The target is an antitoxin Xre-like helix-turn-helix domain-containing protein from Burkholderiaceae.

Target sequence: MLLVSPEQIAAVMALPRVPHSVAELDAQVRDGLPKSALREGVEHATRSAEERRALLARIVPEATFKRRRDKLSPDESEKTERLARIVATARYVWDDEGDAREFLNTMHPLLEGRTP

Starting minibinder sequence: SAMEMLLMMKDLVKMIKEKGDKASATQVSQQIFYMLEALDLMEEGSKKAVKRGQRLFKMVYKMQKEVKKHLEGKALKMIEQLIKEFKEEVL

Structure prediction before any mutation:
Amino acid sequence: MLLVSPEQIAAVMALPRVPHSVAELDAQVRDGLPKSALREGVEHATRSAEERRALLARIVPEATFKRRRDKLSPDESEKTERLARIVATARYVWDDEGDAREFLNTMHPLLEGRTP
Amino acid sequence: SAMEMLLMMKDLVKMIKEKGDKASATQVSQQIFYMLEALDLMEEGSKKAVKRGQRLFKMVYKMQKEVKKHLEGKALKMIEQLIKEFKEEVL
């Protein structure tokens, strides 16, 4: 069971078409999320341009991302959705976007797929 | 249930934050997120995922000793209950 709604996850990514079910969100991820979804996700999870670039690079090489015209690969989209889910969950727990962002900066290893 | 656990996490973080102890609220939130990640890995179920999930929970178990020094009353009971509930699903 999701801990946050598909709408809340989609809002982090600023998806142009808002999913209203888990199945609908999953379908968009499989089809490929727009590259802007990753840009939005890392923006909400970081506090500096350097951190944004580092986190983005963990999901897709920077040069590859710049060459993307429209959509992320399915694998990149899955990682983007996972990042958005972590961001949405942090927003729910802290009940404040600023506090959530500050907290997420302490969680960089988890956001980047690394564990201690 | 997962919804009840999420509501407890929100309440726990709120209680600690309202007392002005943002450092403890951050540490508690970190432990909770590592537990959530461990649950996701256990649900994924691959051999590699399960091993990683168990390592995350062991790390959380070690971290709780320091955090509990700053908690008392209801907040302490809540974090102990959360750790107990997650232990059976991970270990």
């Amino acid at each position: 069971m999701l801990l946050v709604s598909p709408e809340q996850i989609a809002a982090v990514m600023a998806l142009p078409r808002v999913p209203h079910s888990v199945a609908e969100l999953d379908a968009q991820v499989r089809d490929g999320l727009p590259k802007s979804a990753l840009r939005e996700g890392v923006e909400h999870a970081t506090r500096s341009a350097e951190e944004r670039r580092a986190l983005l690079a963990r999901i897709v090489p920077e040069a590859t991302f710049k060459r993307r015209r429209d959509k992320l690969s399915p694998d990149e989209s899955e990682k983007t959705e996972r990042l958005a889910r972590i961001v949405a969950t942090a927003r729910y727990v802290w009940d404040d976007e600023g506090d959530a962002r500050e907290f997420l900066n302490t969680m960089h290893p988890l956001l980047e797929g690394r564990t201690p | 249930s997962a919804m009840e656990m999420l509501l407890m996490m929100k309440d726990l973080v709120k209680m600690i934050k309202e007392k002005g102890d943002k450092a403890s609220a951050t540490q508690v939130s970190q432990q909770i997120f590592y537990m959530l990640e461990a649950l996701d890995l256990m649900e994924e179920g691959s051999k590699k995922a399960v091993k990683r999930g168990q390592r995350l929970f062991k790390m959380v178990y070690k971290m709780q000793k320091e955090v509990k020094k700053h908690l008392e009353g209801k907040a302490l009971k809540m974090i102990e209950q959360l750790i107990k509930e997650f232990k059976e699903e991970v270990l």

All structures and outcomes described here were computed rather than measured, so they remain unverified predictions.

The first variant combined E37Y and L56W, and its predicted binding was far worse than that of the starting design. The binder's Glu37 had formed a salt bridge with target Arg82 and touched Leu110, while its Leu56 lay against target Thr115. With both aromatics present, no reliable pose emerged. Lost charge or added bulk could have been responsible. The starting design remained the reference, the best design so far and the basis for the next variant.

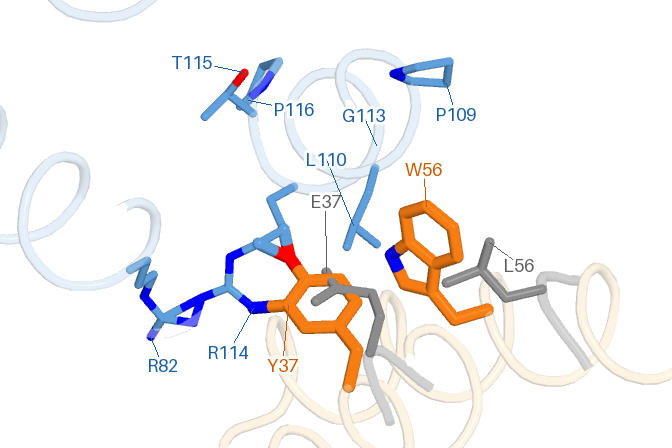
E37Y and L56W near target Arg82, Leu110 and Thr115, with old side chains gray, new ones orange and target residues blue. The close-ups each come from a single predicted structure, whose polar contacts are dashed; the text follows the consensus of the predictions, so the two can differ.

Against the reference, the K10H and R55Y variant was predicted to bind much more weakly. The binder's Lys10 had hydrogen-bonded to the backbone of target Tyr92 and paired with Asp95. Histidine, shorter and mostly uncharged, only rested against target Tyr92 and Val93. Binder position 55 also lost its glancing contact with target Pro116, so the blame could not be assigned.

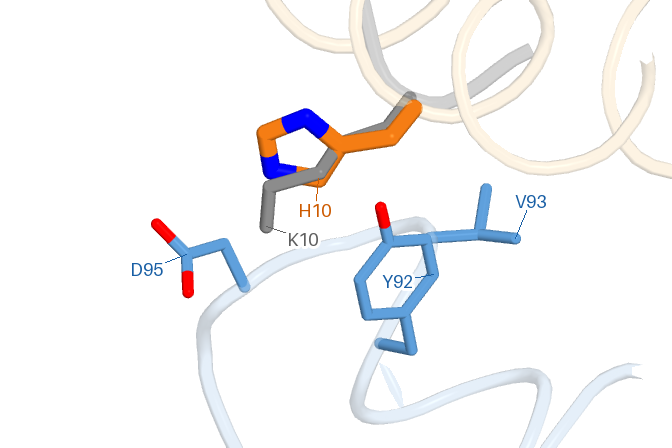
K10H beside target Tyr92, Val93 and Asp95.

With F33M in place, the binder was expected to bind far worse. Phe33, on its second helix, had nestled among target Ile86, Thr89, Ala90, Phe103 and Met107. The variant could not be placed with confidence. Methionine is also hydrophobic, which suggested that this patch needed the shape of a broad, rigid ring as well.

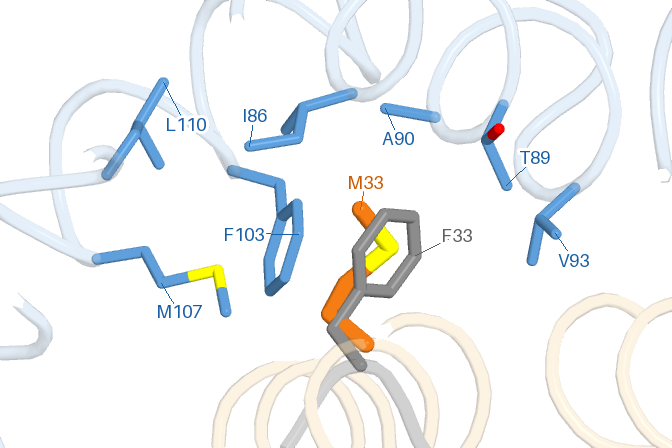
F33M among target Ile86, Thr89, Ala90, Phe103 and Met107.

For R52N, the computed binding verdict was strongly unfavorable. Arg52, on the binder's third helix, had leaned on target Thr115, and the shorter, neutral asparagine left no dependable pose. Length or positive charge may have mattered, though that modest contact hardly explained so large a drop.

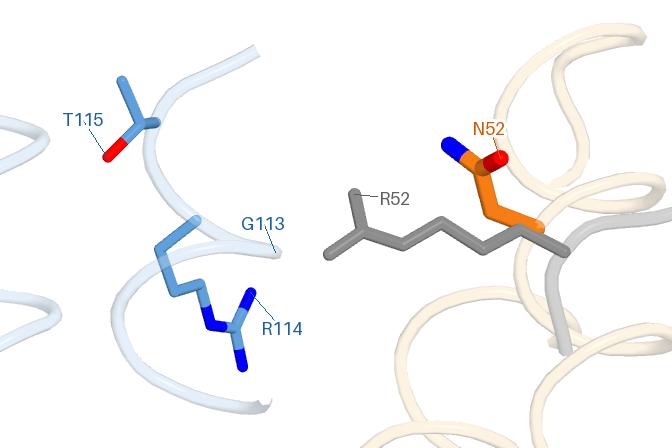
R52N near target Gly113, Arg114 and Thr115.

The V13K and S29F variant, set against the reference, had much weaker predicted binding. The binder's Val13 had packed against target Val93 and Trp94, and its Ser29 had hydrogen-bonded to that tryptophan while touching Phe103. No convincing complex formed. A charge on a greasy surface and a large ring in a small space were both plausible causes.

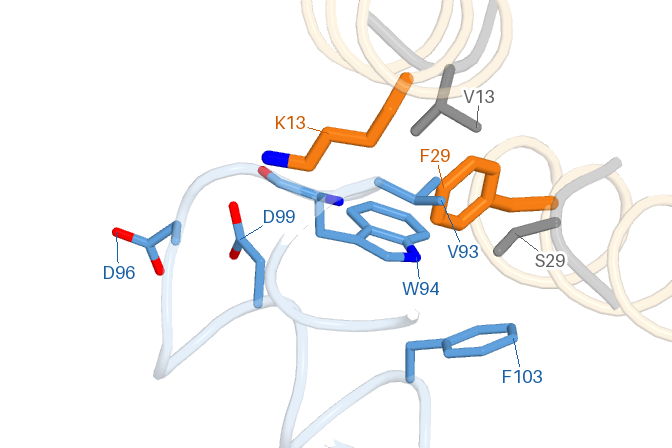
V13K and S29F laid onto the reference pose, near target Val93, Trp94 and Phe103.

Carrying E37L and R55F, the binder was modelled to bind worse. Its Leu37 touched target Arg85 in place of the old salt bridge to Arg82, and its Phe55 settled against target Pro116. The pose shifted, bringing binder Asp40 to target Leu2 and Leu3, while the first helix lost contacts with target Tyr92, Val93 and Trp94. The gains apparently did not cover the losses.

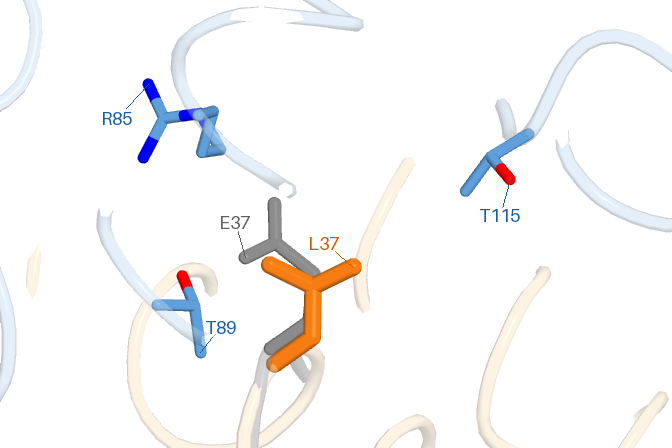
E37L near target Arg85 and Thr89, with the old binder laid onto the new pose.

The predicted verdict on Q30E with F33Y was heavily unfavorable. The binder's Gln30 had hydrogen-bonded to target Thr106 and, like its Phe33, lain against target Phe103 and Met107. The variant's pose was uncertain. The replacements added a charge and a hydroxyl, either of which could be costly to bury against this nonpolar patch.

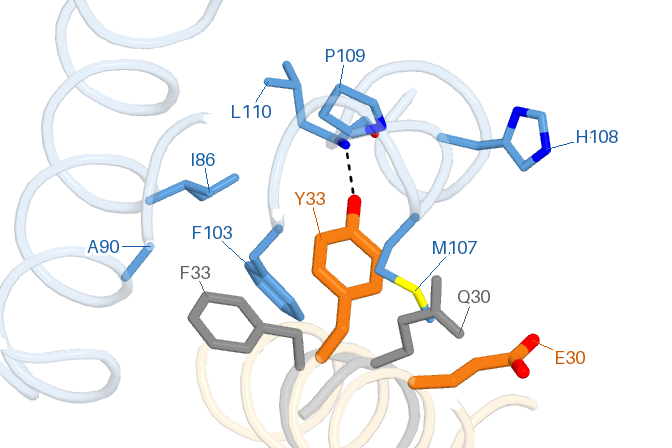
Q30E and F33Y near target Ile86, Ala90, Phe103 and Met107.

Compared with the reference, the R52K and V90F variant was predicted to bind more tightly. The binder's Lys52 kept the positive charge but only grazed target Gly113 and Thr115, and position 90, on the fourth helix, had no lasting target contact before or after. Elsewhere, binder Met9 reached target Val93, and Lys10 gained packing against target Asp95 while losing its hydrogen bond to Tyr92. These changes did not clearly explain the gain or single out either replacement. Both were carried into the new reference.

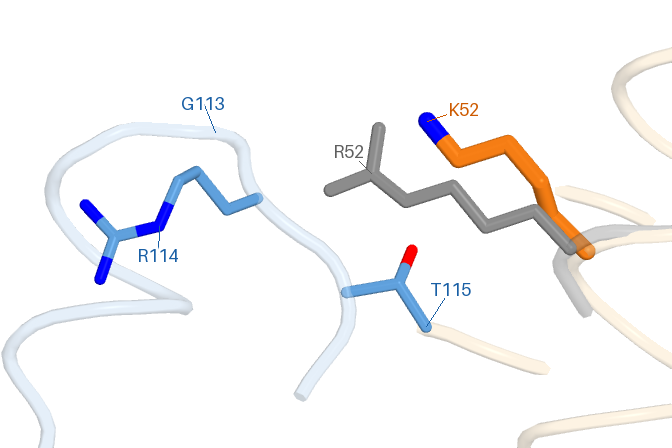
R52K beside target Gly113, Arg114 and Thr115.

With E37M in place, expected binding fell sharply. Where the binder's glutamate had paired with target Arg82 and touched Leu110, methionine yielded no trustworthy pose. Because it offers similar reach without a charge, this lone replacement pointed to the acidic group as the useful feature.

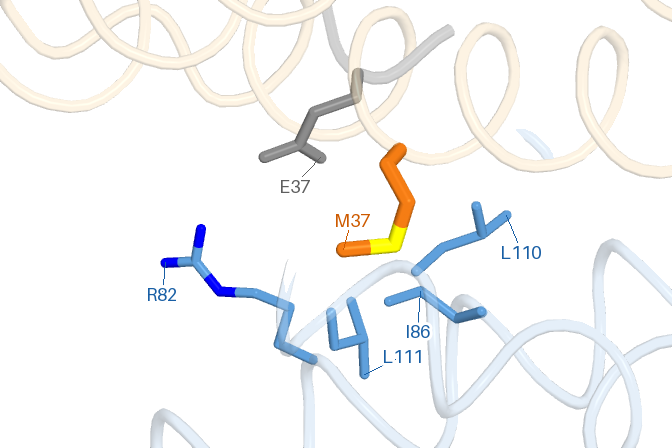
E37M near target Arg82, Ile86 and Leu110.

For Y34M, the modelled binding verdict was strongly unfavorable. The binder's Tyr34 had spanned target Met107, Leu110 and Pro116, whereas methionine reached only Leu110. Binder Phe33 gained contact with target Met107, but the neighboring Gln30 and Glu37 lost packing. The wide ring probably covered this surface better than a thin, flexible chain could.

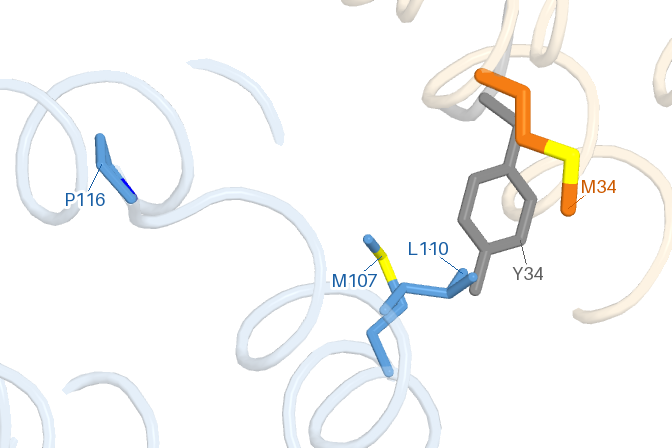
Y34M with target Met107, Leu110 and Pro116.

Next to the reference, the S29N and L36V variant was computed to bind far more weakly. The binder's Asn29 touched target Val93 and Trp94 but lacked serine's hydrogen bond, while its Val36 kept contact with target Leu3 and added Thr89. The pose moved, and binder Leu6 left target Leu3 and Tyr92. Asparagine may have fitted poorly despite being polar, although its effect was not isolated.

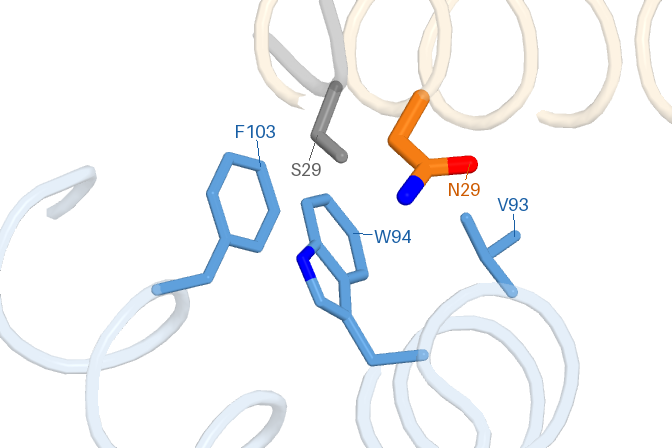
S29N beside target Val93, Trp94 and Phe103.

Given K17S and D40N, the binder was predicted to bind much worse. Its Lys17 had lain along target Trp94, hydrogen-bonded to that residue's backbone and formed a salt bridge with Asp99. Its Asp40 had merely brushed target Met1. No reliable pose remained. Losing lysine's reach and charge seemed the likelier cause, but the pair could not be separated.

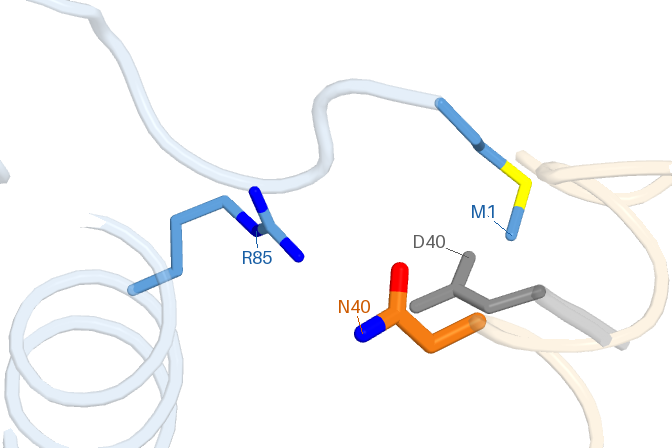
D40N laid onto the reference pose, near target Met1 and Arg85.

L39P drew a strongly unfavorable verdict on predicted binding. The binder's Leu39 had only skimmed target Met1, and proline made no stable contact. Further along the same helix, Phe33 lost target Ile86 and Tyr34 lost target Met107, although binder Lys10 regained its hydrogen bond. Proline lacks the backbone NH that a helix relies on, so it may have distorted this central helix.

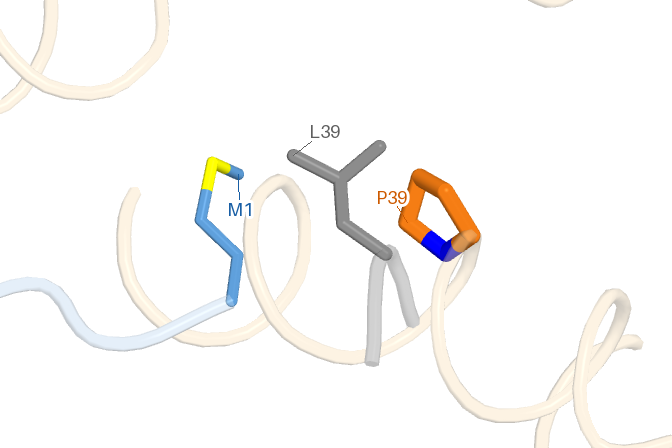
L39P beside target Met1.

Versus the reference, the M59K variant showed tighter predicted binding. Met59, on the binder's third helix, had rested on target Pro116, while lysine made no persistent contact. Binder Met3, Thr26 and Ile32 gained packing on target Leu3, Phe103 and Val93, respectively, as some first-helix contacts with target Tyr92, Val93 and Asp95 fell away. The benefit was presumably indirect, with lysine perhaps content in solvent. M59K joined R52K and V90F in the reference.

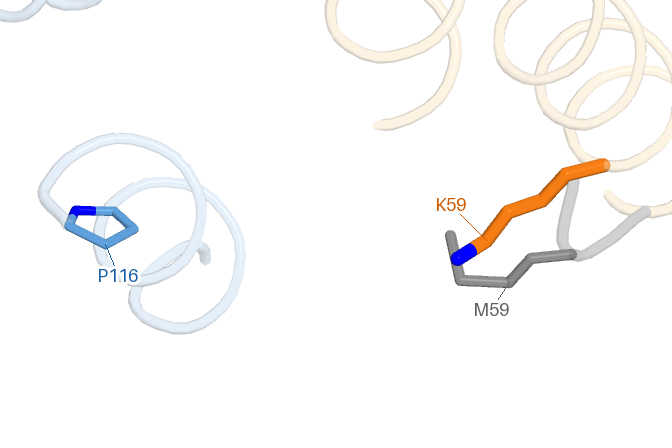
M59K near target Pro116.

With K10H and E37Y in place, the binder was expected to bind far worse. In this reference, its Lys10 lay against target Tyr92, and its Glu37 now formed a salt bridge with target Arg114. The variant had no well-defined pose. That fitted a need for an acid at position 37, though histidine could also have contributed.

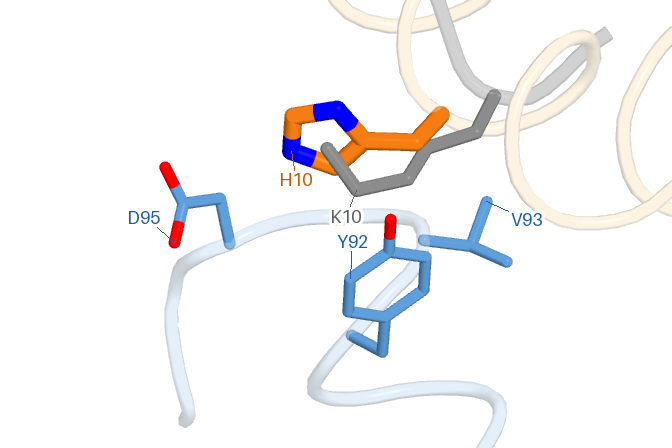
K10H near target Tyr92, Val93 and Asp95.

For S29F alone, the computed binding verdict was heavily unfavorable. The binder's Ser29 had hydrogen-bonded to target Trp94, whereas phenylalanine lay among target Thr89, Ala90, Val93 and Met107 in a shifted pose. Binder Lys22, Gln30 and Ile32 all lost packing. The ring found hydrophobic partners, but apparently by dislodging its neighbors.

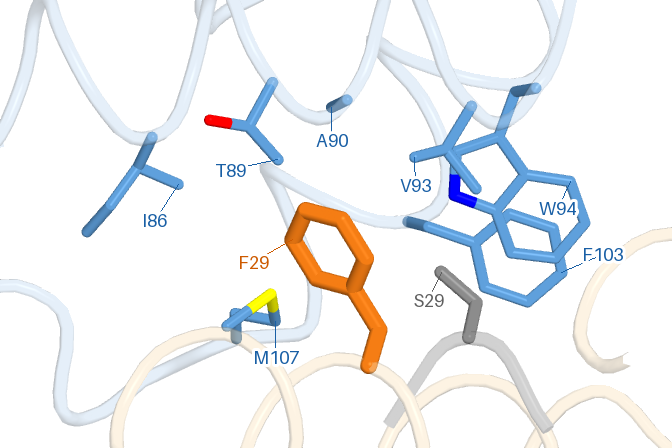
S29F among target Thr89, Ala90, Val93, Trp94 and Met107.

Against the reference, the S29L variant was predicted to bind much more weakly. Leucine kept the contacts with target Trp94 and Phe103 and added Val93, but could not make serine's hydrogen bond. Binder Lys17 also lost its bond to the target's Trp94 backbone. Taken together, the variants at position 29 suggested that both small size and a well-placed hydroxyl mattered.

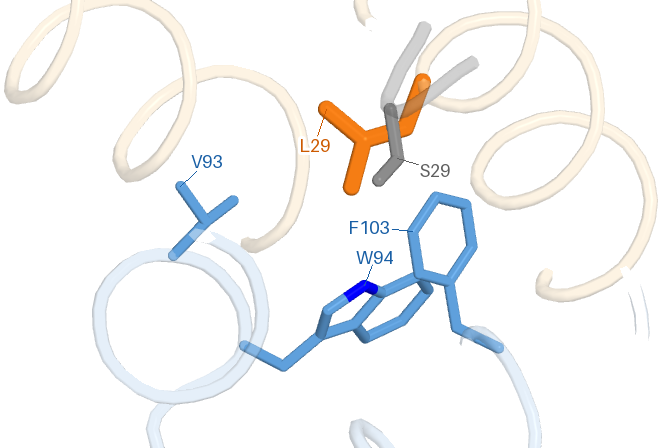
S29L beside target Val93, Trp94 and Phe103.

With Y34M and E37W introduced, modelled binding was far worse. Binder position 34 lost its hold on target Leu110. The new Trp37 touched that leucine, but the salt bridge to target Arg114 was gone. Tryptophan's bulk seemingly could not make up for losing both the tyrosine and the acid.

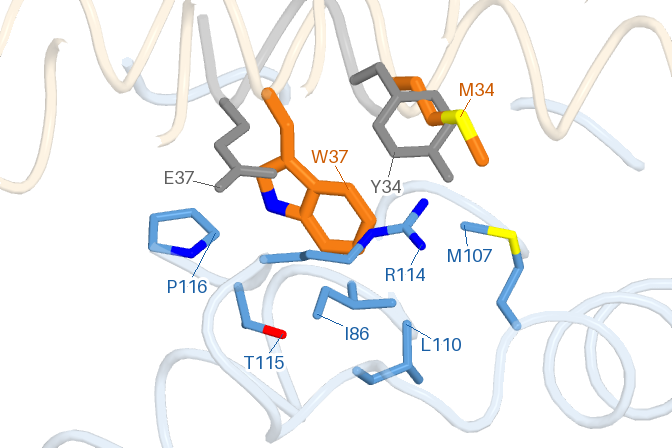
Y34M and E37W near target Met107, Leu110 and Arg114.

The best design overall carried R52K, V90F and M59K. It was predicted to bind far better than the starting design, with a confidently modelled interface.

Final sequence: SAMEMLLMMKDLVKMIKEKGDKASATQVSQQIFYMLEALDLMEEGSKKAVKKGQRLFKKVYKMQKEVKKHLEGKALKMIEQLIKEFKEEFL

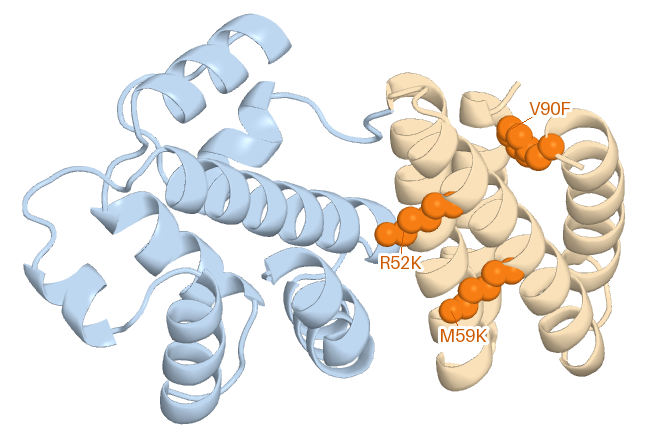
The whole final complex, with the target pale blue, the binder pale orange and the side chains changed by R52K, M59K and V90F as orange spheres.

For this target, the predictions favored an interface carried by the binder's first two helices. At its center, Phe33 filled the patch formed by target Ile86, Thr89, Ala90, Phe103 and Met107, and the ring of binder Tyr34 covered target Leu110. Target Trp94 was best served by a small hydrogen-bonding serine at binder position 29, with compact, nonpolar Val13 and Ala25 alongside.

Around that center, the predictions favored complementary charges: binder Lys17 and Lys22 facing the target's acidic Asp99 and Glu102 patch, and binder Glu37 facing a target arginine. Binder Lys10 stayed against target Tyr92, while Met3, Leu6 and Leu36 offered hydrophobic side chains to target Met1 and Leu3. On the binder's third helix, the preferred design had lysines at positions 52 and 59, despite their making little or no contact.

The predictions argued against enlarging binder residue 29, removing the acid at 37, trading the rings at 33 or 34 for methionine, placing asparagine at 52, or putting proline in the second helix. More tentatively, since the evidence came from paired replacements, they also discouraged shortening Lys17 or adding charge to the hydrophobic center.